Q: What is the target?

A: A bacterial DUF4258 domain-containing protein, or possibly one domain of it. The binder is a nanobody, numbered sequentially along its chain. Nothing here is measured: every structure and binding outcome is a model's prediction.

Q: These are the starting sequences.

Target: MPHFFEEMANDNLAFSDIEMAIANGRIRRKFTRDPRGIRYEVVGRSTDGREIGIICRIKSTGKLLLITTYALEELR

Nanobody: EVQLVESGGGLVQAGGSLRLSCAASGFTSSDNPMTWYRQAPGKEREWVAAILSSGRAYYADSVKGRFTISRDNSKNTVYLQMNSLKPEDTAVYYCNVMWIDSDYYLHSYWGQGTQVTVSS

Backbone model:
């Protein structure tokens, strides 16, 4: 779990950016071949307008676990 | 127990205004981003506006300049002031709160929604 925090720092993202992107975003990809369960990529816009991705997993309890995040760059 | 209750919906003519309320209980609304969504018949739910704990507000392009989100911390309530309403704004409007806990789990709660109908 320290990994998610490190990935936020790498792209200068706060928790509010993650929450905002989840709120306004959509599921872009679903990864079904992971032995630890299905993962989803949510894409949305942060508070500064950057598009960001969030990888998450739905646990058996129904809770959404956040795994990693990154800024998406249109021209990189 | 976390609860969100929307109110203030109704029927209004195009060009009119409505103010929606989202009363929160079981948590402190000022500590968390609060969001309005809407869903029109046959369409996917769409994000409308958000207000952060800092008080900064964000809007979907389709409502910028017409809608204003605000918060009254003494009443634990978030508002959506909707001006210059258009028939395209017809939808059920939902209030949502979410937060990320220390174990990186997302918590998300929804109200029951309030209907807004804008006649042409």
């Amino acid at each position: 779990m320290p990994h998610f925090f490190e990935e936020m720092a790498n792209d200068n993202l706060a928790f509010s950016d993650i929450e905002m992107a989840i709120a306004n975003g959509r599921i872009r990809r679903k990864f079904t071949r992971d032995p630890r369960g299905i993962r989803y990529e949510v894409v949305g816009r942060s508070t500064d307008g950057r598009e960001i991705g969030i990888i998450c997993r739905i646990k058996s309890t129904g809770k959404l676990l956040l795994i990693t995040t990154y800024a998406l760059e249109e021209l990189r | 127990e976390v609860q969100l209750v929307e109110s203030g919906g109704g029927l209004v003519q195009a060009g009119g205004s409505l103010r929606l309320s989202c009363a929160a209980s079981g948590f402190t609304s000022s500590d968390n981003p609060m969001t309005w969504y809407r869903q029109a018949p046959g369409k996917e739910r769409e994000w409308v506006a958000a207000i952060l704990s800092s008080g900064r507000a964000y809007y979907a392009d389709s409502v910028k300049g017409r809608f204003t989100i605000s918060r009254d911390n003494s009443k634990n309530t978030v508002y959506l002031q909707m001006n210059s309403l258009k028939p395209e704004d017809t939808a059920v409007y939902y209030c949502n709160v979410m937060w990320i806990d220390s174990d990186y789990y997302l918590h998300s709660y929804w109200g029951q929604g309030t209907q807004v109908t804008v006649s042409s």

Where do they meet?

A: The target offers helical residues, including Phe4, Phe15, Glu19, Met20, Ile22 and Ala23, and a strand running through Lys63 to Leu66. The nanobody's CDR3 loop pairs with that strand, while CDR1, CDR2 and the framework meet the helical surface.

Q: Do Trp99Tyr, Ile100Tyr and Tyr104Phe together make this nanobody a weaker binder?

A: Yes, far weaker by prediction, with no reliable bound pose. In the baseline, the best design so far, Trp99 grazes target Glu19, Ile100 nestles among target Phe15, Ile18, Glu19 and Leu66, and Tyr104 meets target Phe4 and Phe15. A ring may crowd position 100, but no change is isolated.

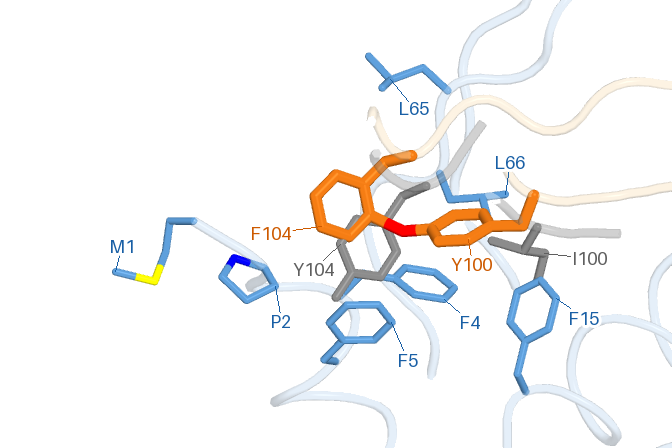
Tyr104Phe and Ile100Tyr near target Phe4, Phe15 and Leu66, with old side chains gray, new ones orange and target residues blue. Each close-up shows one of several predicted models, with close polar atoms joined by dashes; a bond that most other predictions lack is treated as absent in the text.

Q: Comment on whether Pro33Leu, Met98Leu and Tyr104His favor or disfavor binding.

A: They greatly favor predicted binding and become the baseline. Leu33 keeps target Glu19 and adds Met20, Leu98 adds Glu19 to Ile22 and Ala23, and His104 trades Phe15 for Phe5. Broader nonpolar packing may outweigh the loss of Ile100's backbone hydrogen bond to target Glu19.

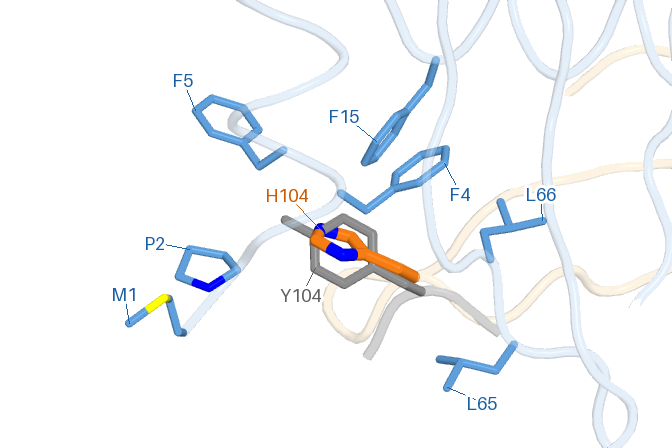
Tyr104His beside target Phe4, Phe5 and Phe15.

Q: Leu98Arg, His104Tyr and His107Asn: keep or toss, binding-wise?

A: Keep; modelled binding improves, so this is the new baseline. Arg98 drops target Glu19, Tyr104 regains Phe15, and Asn107 hydrogen-bonds to Lys63, where histidine had no steady contact. Ile100 recovers its backbone bond, and the nanobody's Ala50 meets target Met20. The credit cannot be divided.

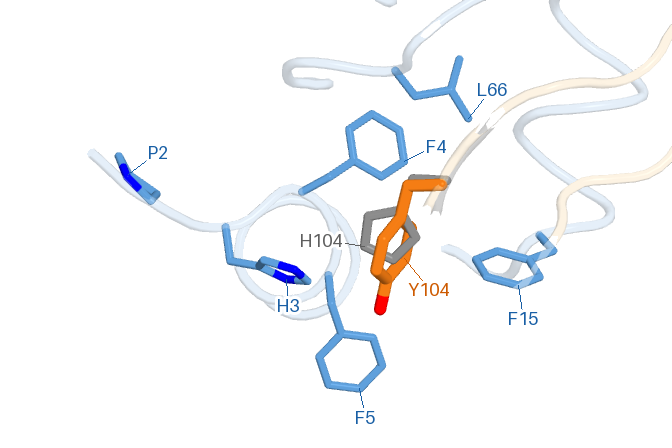
His104Tyr beside target Phe4, Phe5 and Phe15.

Q: Does the variant with Asp101Gly, Asp103Gly and Leu106Phe hold the target more tightly?

A: Seemingly not; its predicted grip loosens greatly. Both aspartates only grazed the target. Phe106 adds target Glu19 and Leu66, but Arg98 loses Ile22 and Ile100 loses Glu19. The ring may displace its neighbors, or the glycines may slacken the loop.

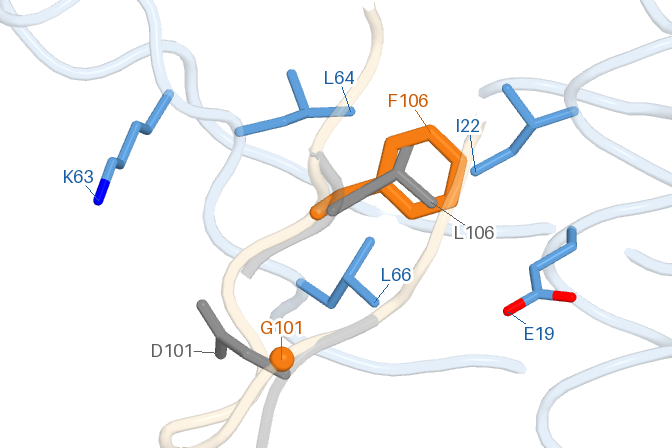
Leu106Phe and Asp101Gly near target Glu19, Ile22, Lys63 and Leu64.

Q: How do Thr35Arg, Asp103Thr and Tyr104Phe change affinity?

A: They probably lower it sharply, as no dependable pose is predicted. Thr35 brushed target Ala23, Asp103 brushed Leu65, and Tyr104 lay against the phenylalanines. Arginine may not fit at 35, though Phe104, shared with the first step, is also suspect.

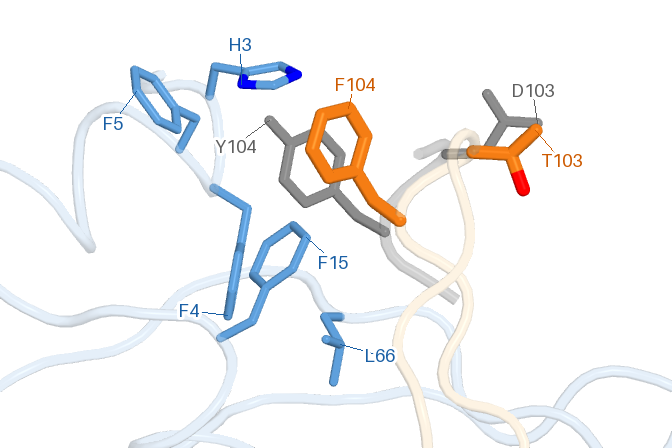
Tyr104Phe and Asp103Thr, laid onto the baseline's pose, near target Phe4, Phe5 and Phe15.

Q: Does Tyr58His weaken binding?

A: No, predicted binding is about the same, and the baseline stands. Histidine still meets target Met20 and Thr47, although the nanobody's Trp47 loses Met20. A smaller ring apparently suffices.

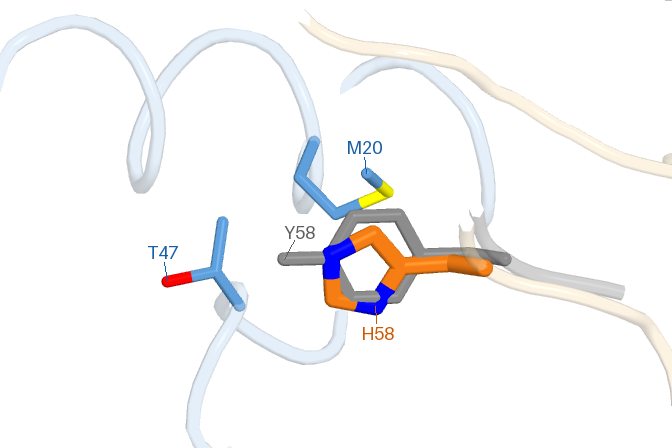
Tyr58His beside target Met20 and Thr47.

Q: Do Tyr58His, Tyr104Gln and Leu106Gly favor or disfavor binding?

A: They strongly disfavor it in the model, which finds no convincing pose. His58 was tolerated alone, which points toward the CDR3 changes. Tyr104 and Leu106 hydrogen-bond, backbone to backbone, with target Leu66 and Leu64. Glycine removes a nonpolar side chain and may loosen that pairing.

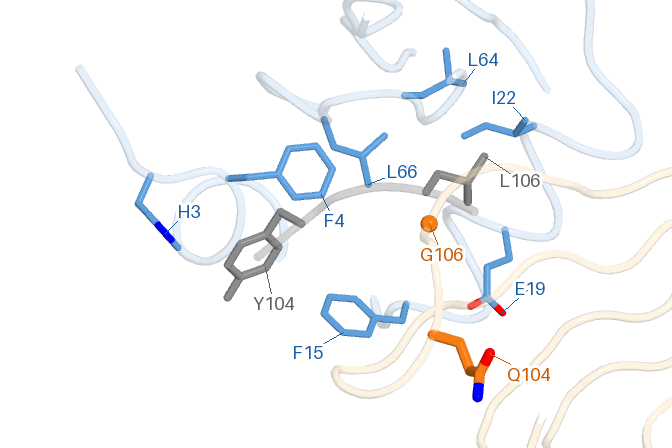
Tyr104Gln and Leu106Gly, laid onto the baseline's pose, near target Phe4, Phe15, Ile22 and Leu64.

Q: Arg56His, Asp101Thr and Tyr104His: keep or toss?

A: Either; computed binding is much the same, so the baseline stays. Positions 56 and 101 make only glancing contact to begin with. His104 swaps target Phe15 for Pro2, keeps Phe4 and Phe5, and adds a hydrogen bond to Leu66's backbone.

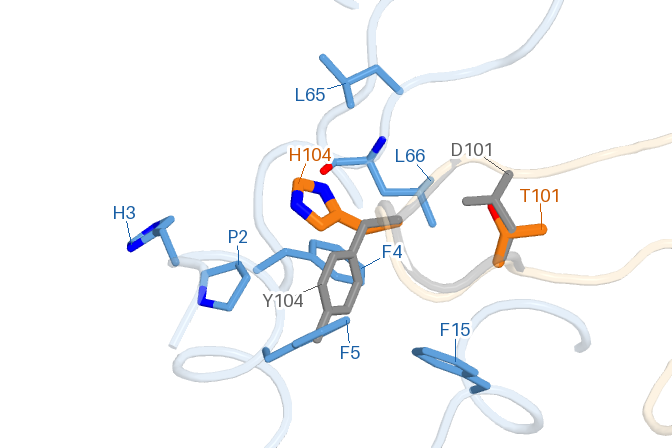
Tyr104His and Asp101Thr near target Pro2, Phe4, Phe5 and Leu66.

Q: Do Asp31Tyr, Arg98Phe and Ile100Lys give a tighter hold?

A: Seemingly not; the modelled grip loosens. Tyr31 has no steady contact and Phe98 adds target Glu19, but Lys100 keeps only Phe15 of isoleucine's partners. Other packing thins too, despite new hydrogen bonds from the nanobody's Asn32 and Tyr58. A charge probably suits the largely nonpolar patch around position 100 poorly.

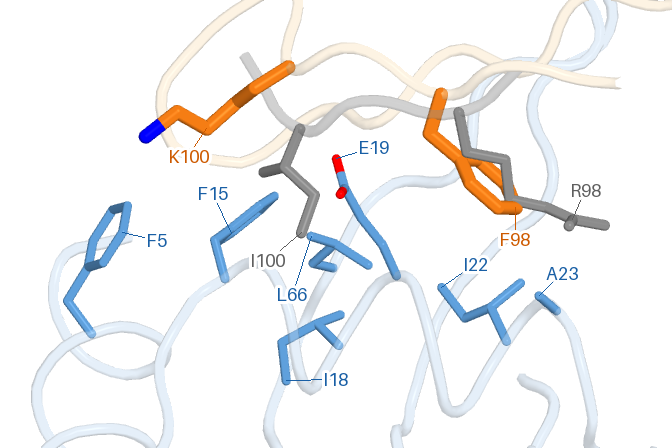
Ile100Lys and Arg98Phe near target Phe15, Ile18, Glu19 and Ile22.

Q: What do Leu33Gly, Tyr58Arg and Arg98Glu do to affinity?

A: They probably cut it severely; the prediction settles on no pose. Glycine removes the side chain covering target Glu19 and Met20, arginine replaces a ring against Met20, and glutamate brings negative charge near Glu19. Any of these could be responsible.

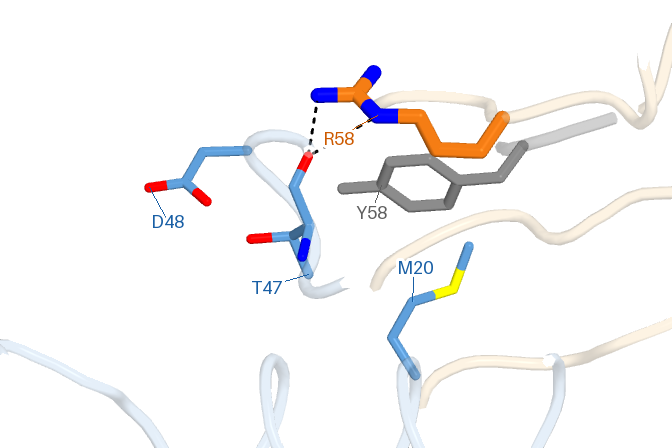
Tyr58Arg beside target Met20, Thr47 and Asp48.

Q: Does Tyr104Arg make a weaker binder?

A: No, expected binding barely moves, and the baseline remains. Arginine exchanges target Phe15 for Pro2, retaining Phe4, Phe5 and the backbone bond to Leu66. Its flat, charged end can lie against aromatic rings, which may explain the tolerance.

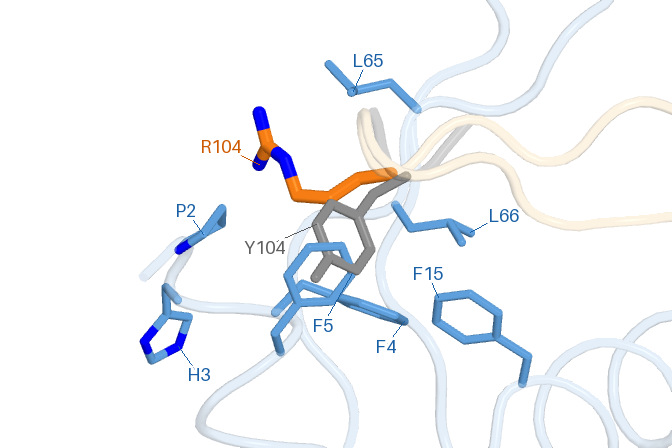
Tyr104Arg beside target Pro2, Phe4, Phe5 and Phe15.

Q: Comment on whether Leu33Arg favors or disfavors binding.

A: It heavily disfavors predicted binding, leaving no trustworthy pose. Leu33 rests on target Glu19 and Met20. A salt bridge to Glu19 might seem attractive, but this spot, which accepts proline and leucine, appears to need something compact and nonpolar.

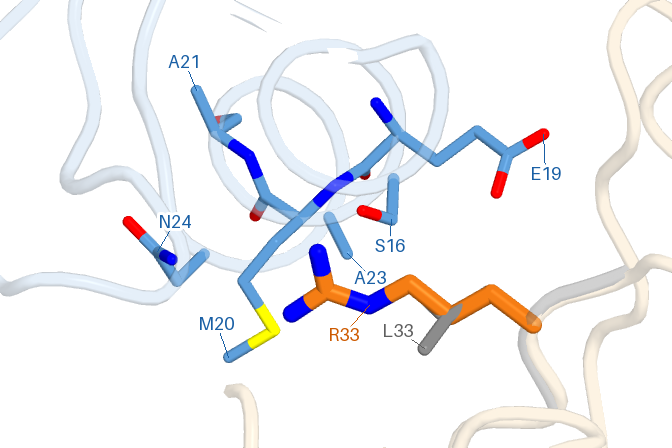
Leu33Arg, laid onto the baseline's pose, beside target Glu19 and Met20.

Q: Leu106Asn: keep or toss?

A: Toss; modelled binding worsens greatly, and no pose is assured. Leucine sits against target Ile22 and Leu64. Asparagine is similar in size and could offer the same backbone bond, so its polarity is the likely problem.

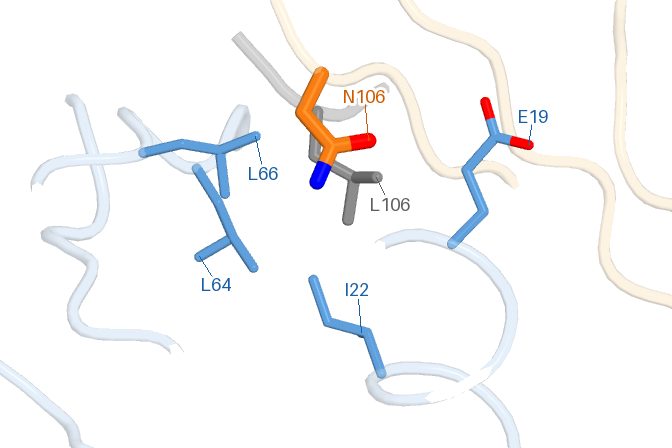
Leu106Asn, laid onto the baseline's pose, beside target Ile22, Leu64 and Leu66.

Q: Does the Asn107His variant hold on more tightly?

A: Seemingly not; its predicted grip stays similar, so Asn107 stays. Histidine touches target Lys63 without asparagine's hydrogen bond, suggesting that bond contributes little.

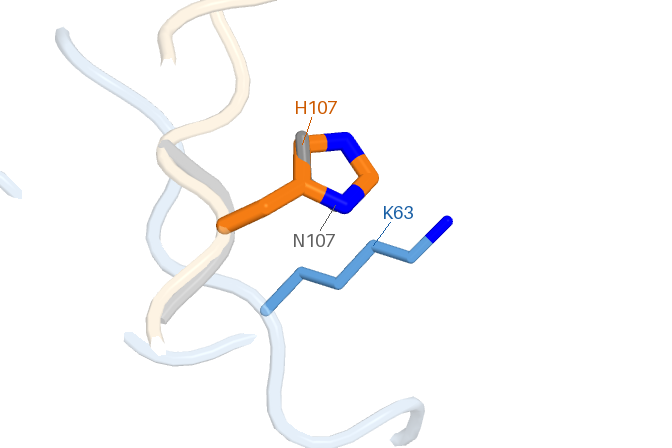
Asn107His beside target Lys63.

Q: How does Arg98Met change affinity?

A: It probably leaves it about unchanged in the model, and the baseline holds. Both side chains meet target Ile22 and Ala23, so arginine's hydrocarbon stretch seems to matter more than its charge.

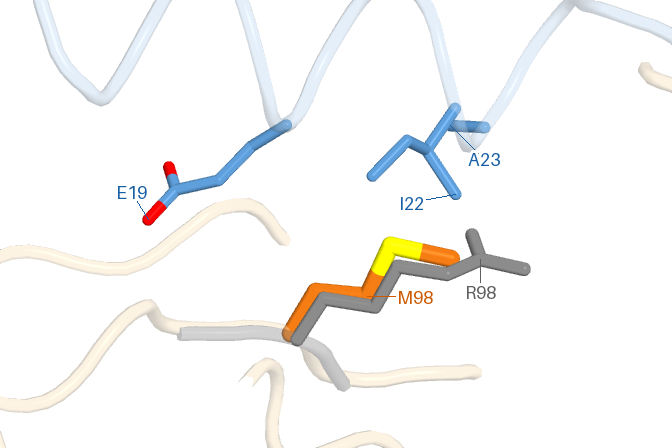
Arg98Met beside target Glu19, Ile22 and Ala23.

Q: Does Asn107Ser weaken binding?

A: No, it is predicted to strengthen it, and it becomes the baseline. Serine only skims target Lys63, giving up the hydrogen bond, and Leu106 loses target Ile22. The contacts do not explain this gain.

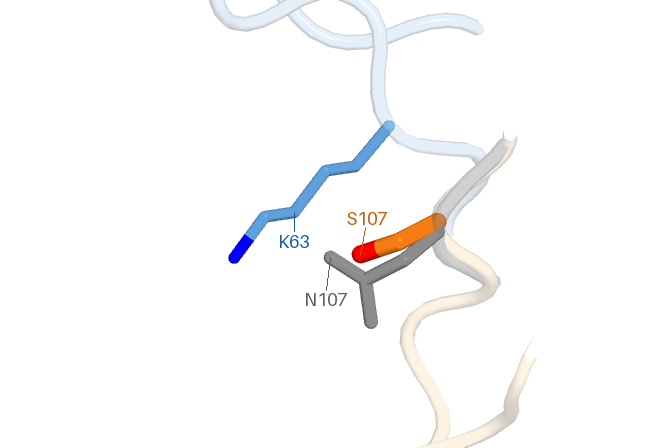
Asn107Ser beside target Lys63.

Q: Which design is best overall?

A: The one carrying Pro33Leu, Met98Arg and His107Ser. It has a confidently modelled interface and is predicted to bind far better than the start.

Its sequence: EVQLVESGGGLVQAGGSLRLSCAASGFTSSDNLMTWYRQAPGKEREWVAAILSSGRAYYADSVKGRFTISRDNSKNTVYLQMNSLKPEDTAVYYCNVRWIDSDYYLSSYWGQGTQVTVSS

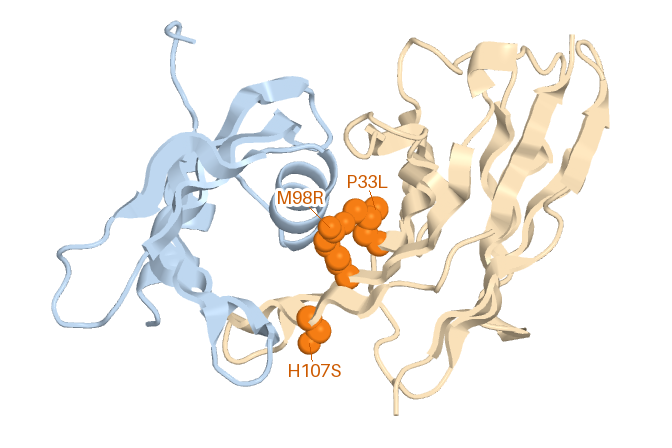
The whole final complex, with the target pale blue, the nanobody pale orange and side chains that differ from the start as orange spheres.

Q: What does this target want from a binder?

A: The predictions favor a CDR3 whose backbone pairs with target Leu64 and Leu66, with medium-sized nonpolar side chains at the core: Leu106 on that strand, Ile100 among target Phe15, Ile18 and Leu66, and Leu33 over target Glu19 and Met20. The nanobody's Tyr37, Trp47 and Tyr105, never varied, complete the interface, the first two around target Ala23 and the third along the strand.

Other positions allow more choice. Position 104 takes tyrosine, histidine or arginine against the target's phenylalanines, 98 takes arginine or methionine against Ile22 and Ala23, and 58 takes tyrosine or histidine against Met20. At 107, serine is favored.

The clearest things to avoid are arginine at 33 and asparagine at 106. Lysine or tyrosine at 100, phenylalanine at 104 or 106, and glycines in these loops also accompany predicted losses, though only in combination with other changes.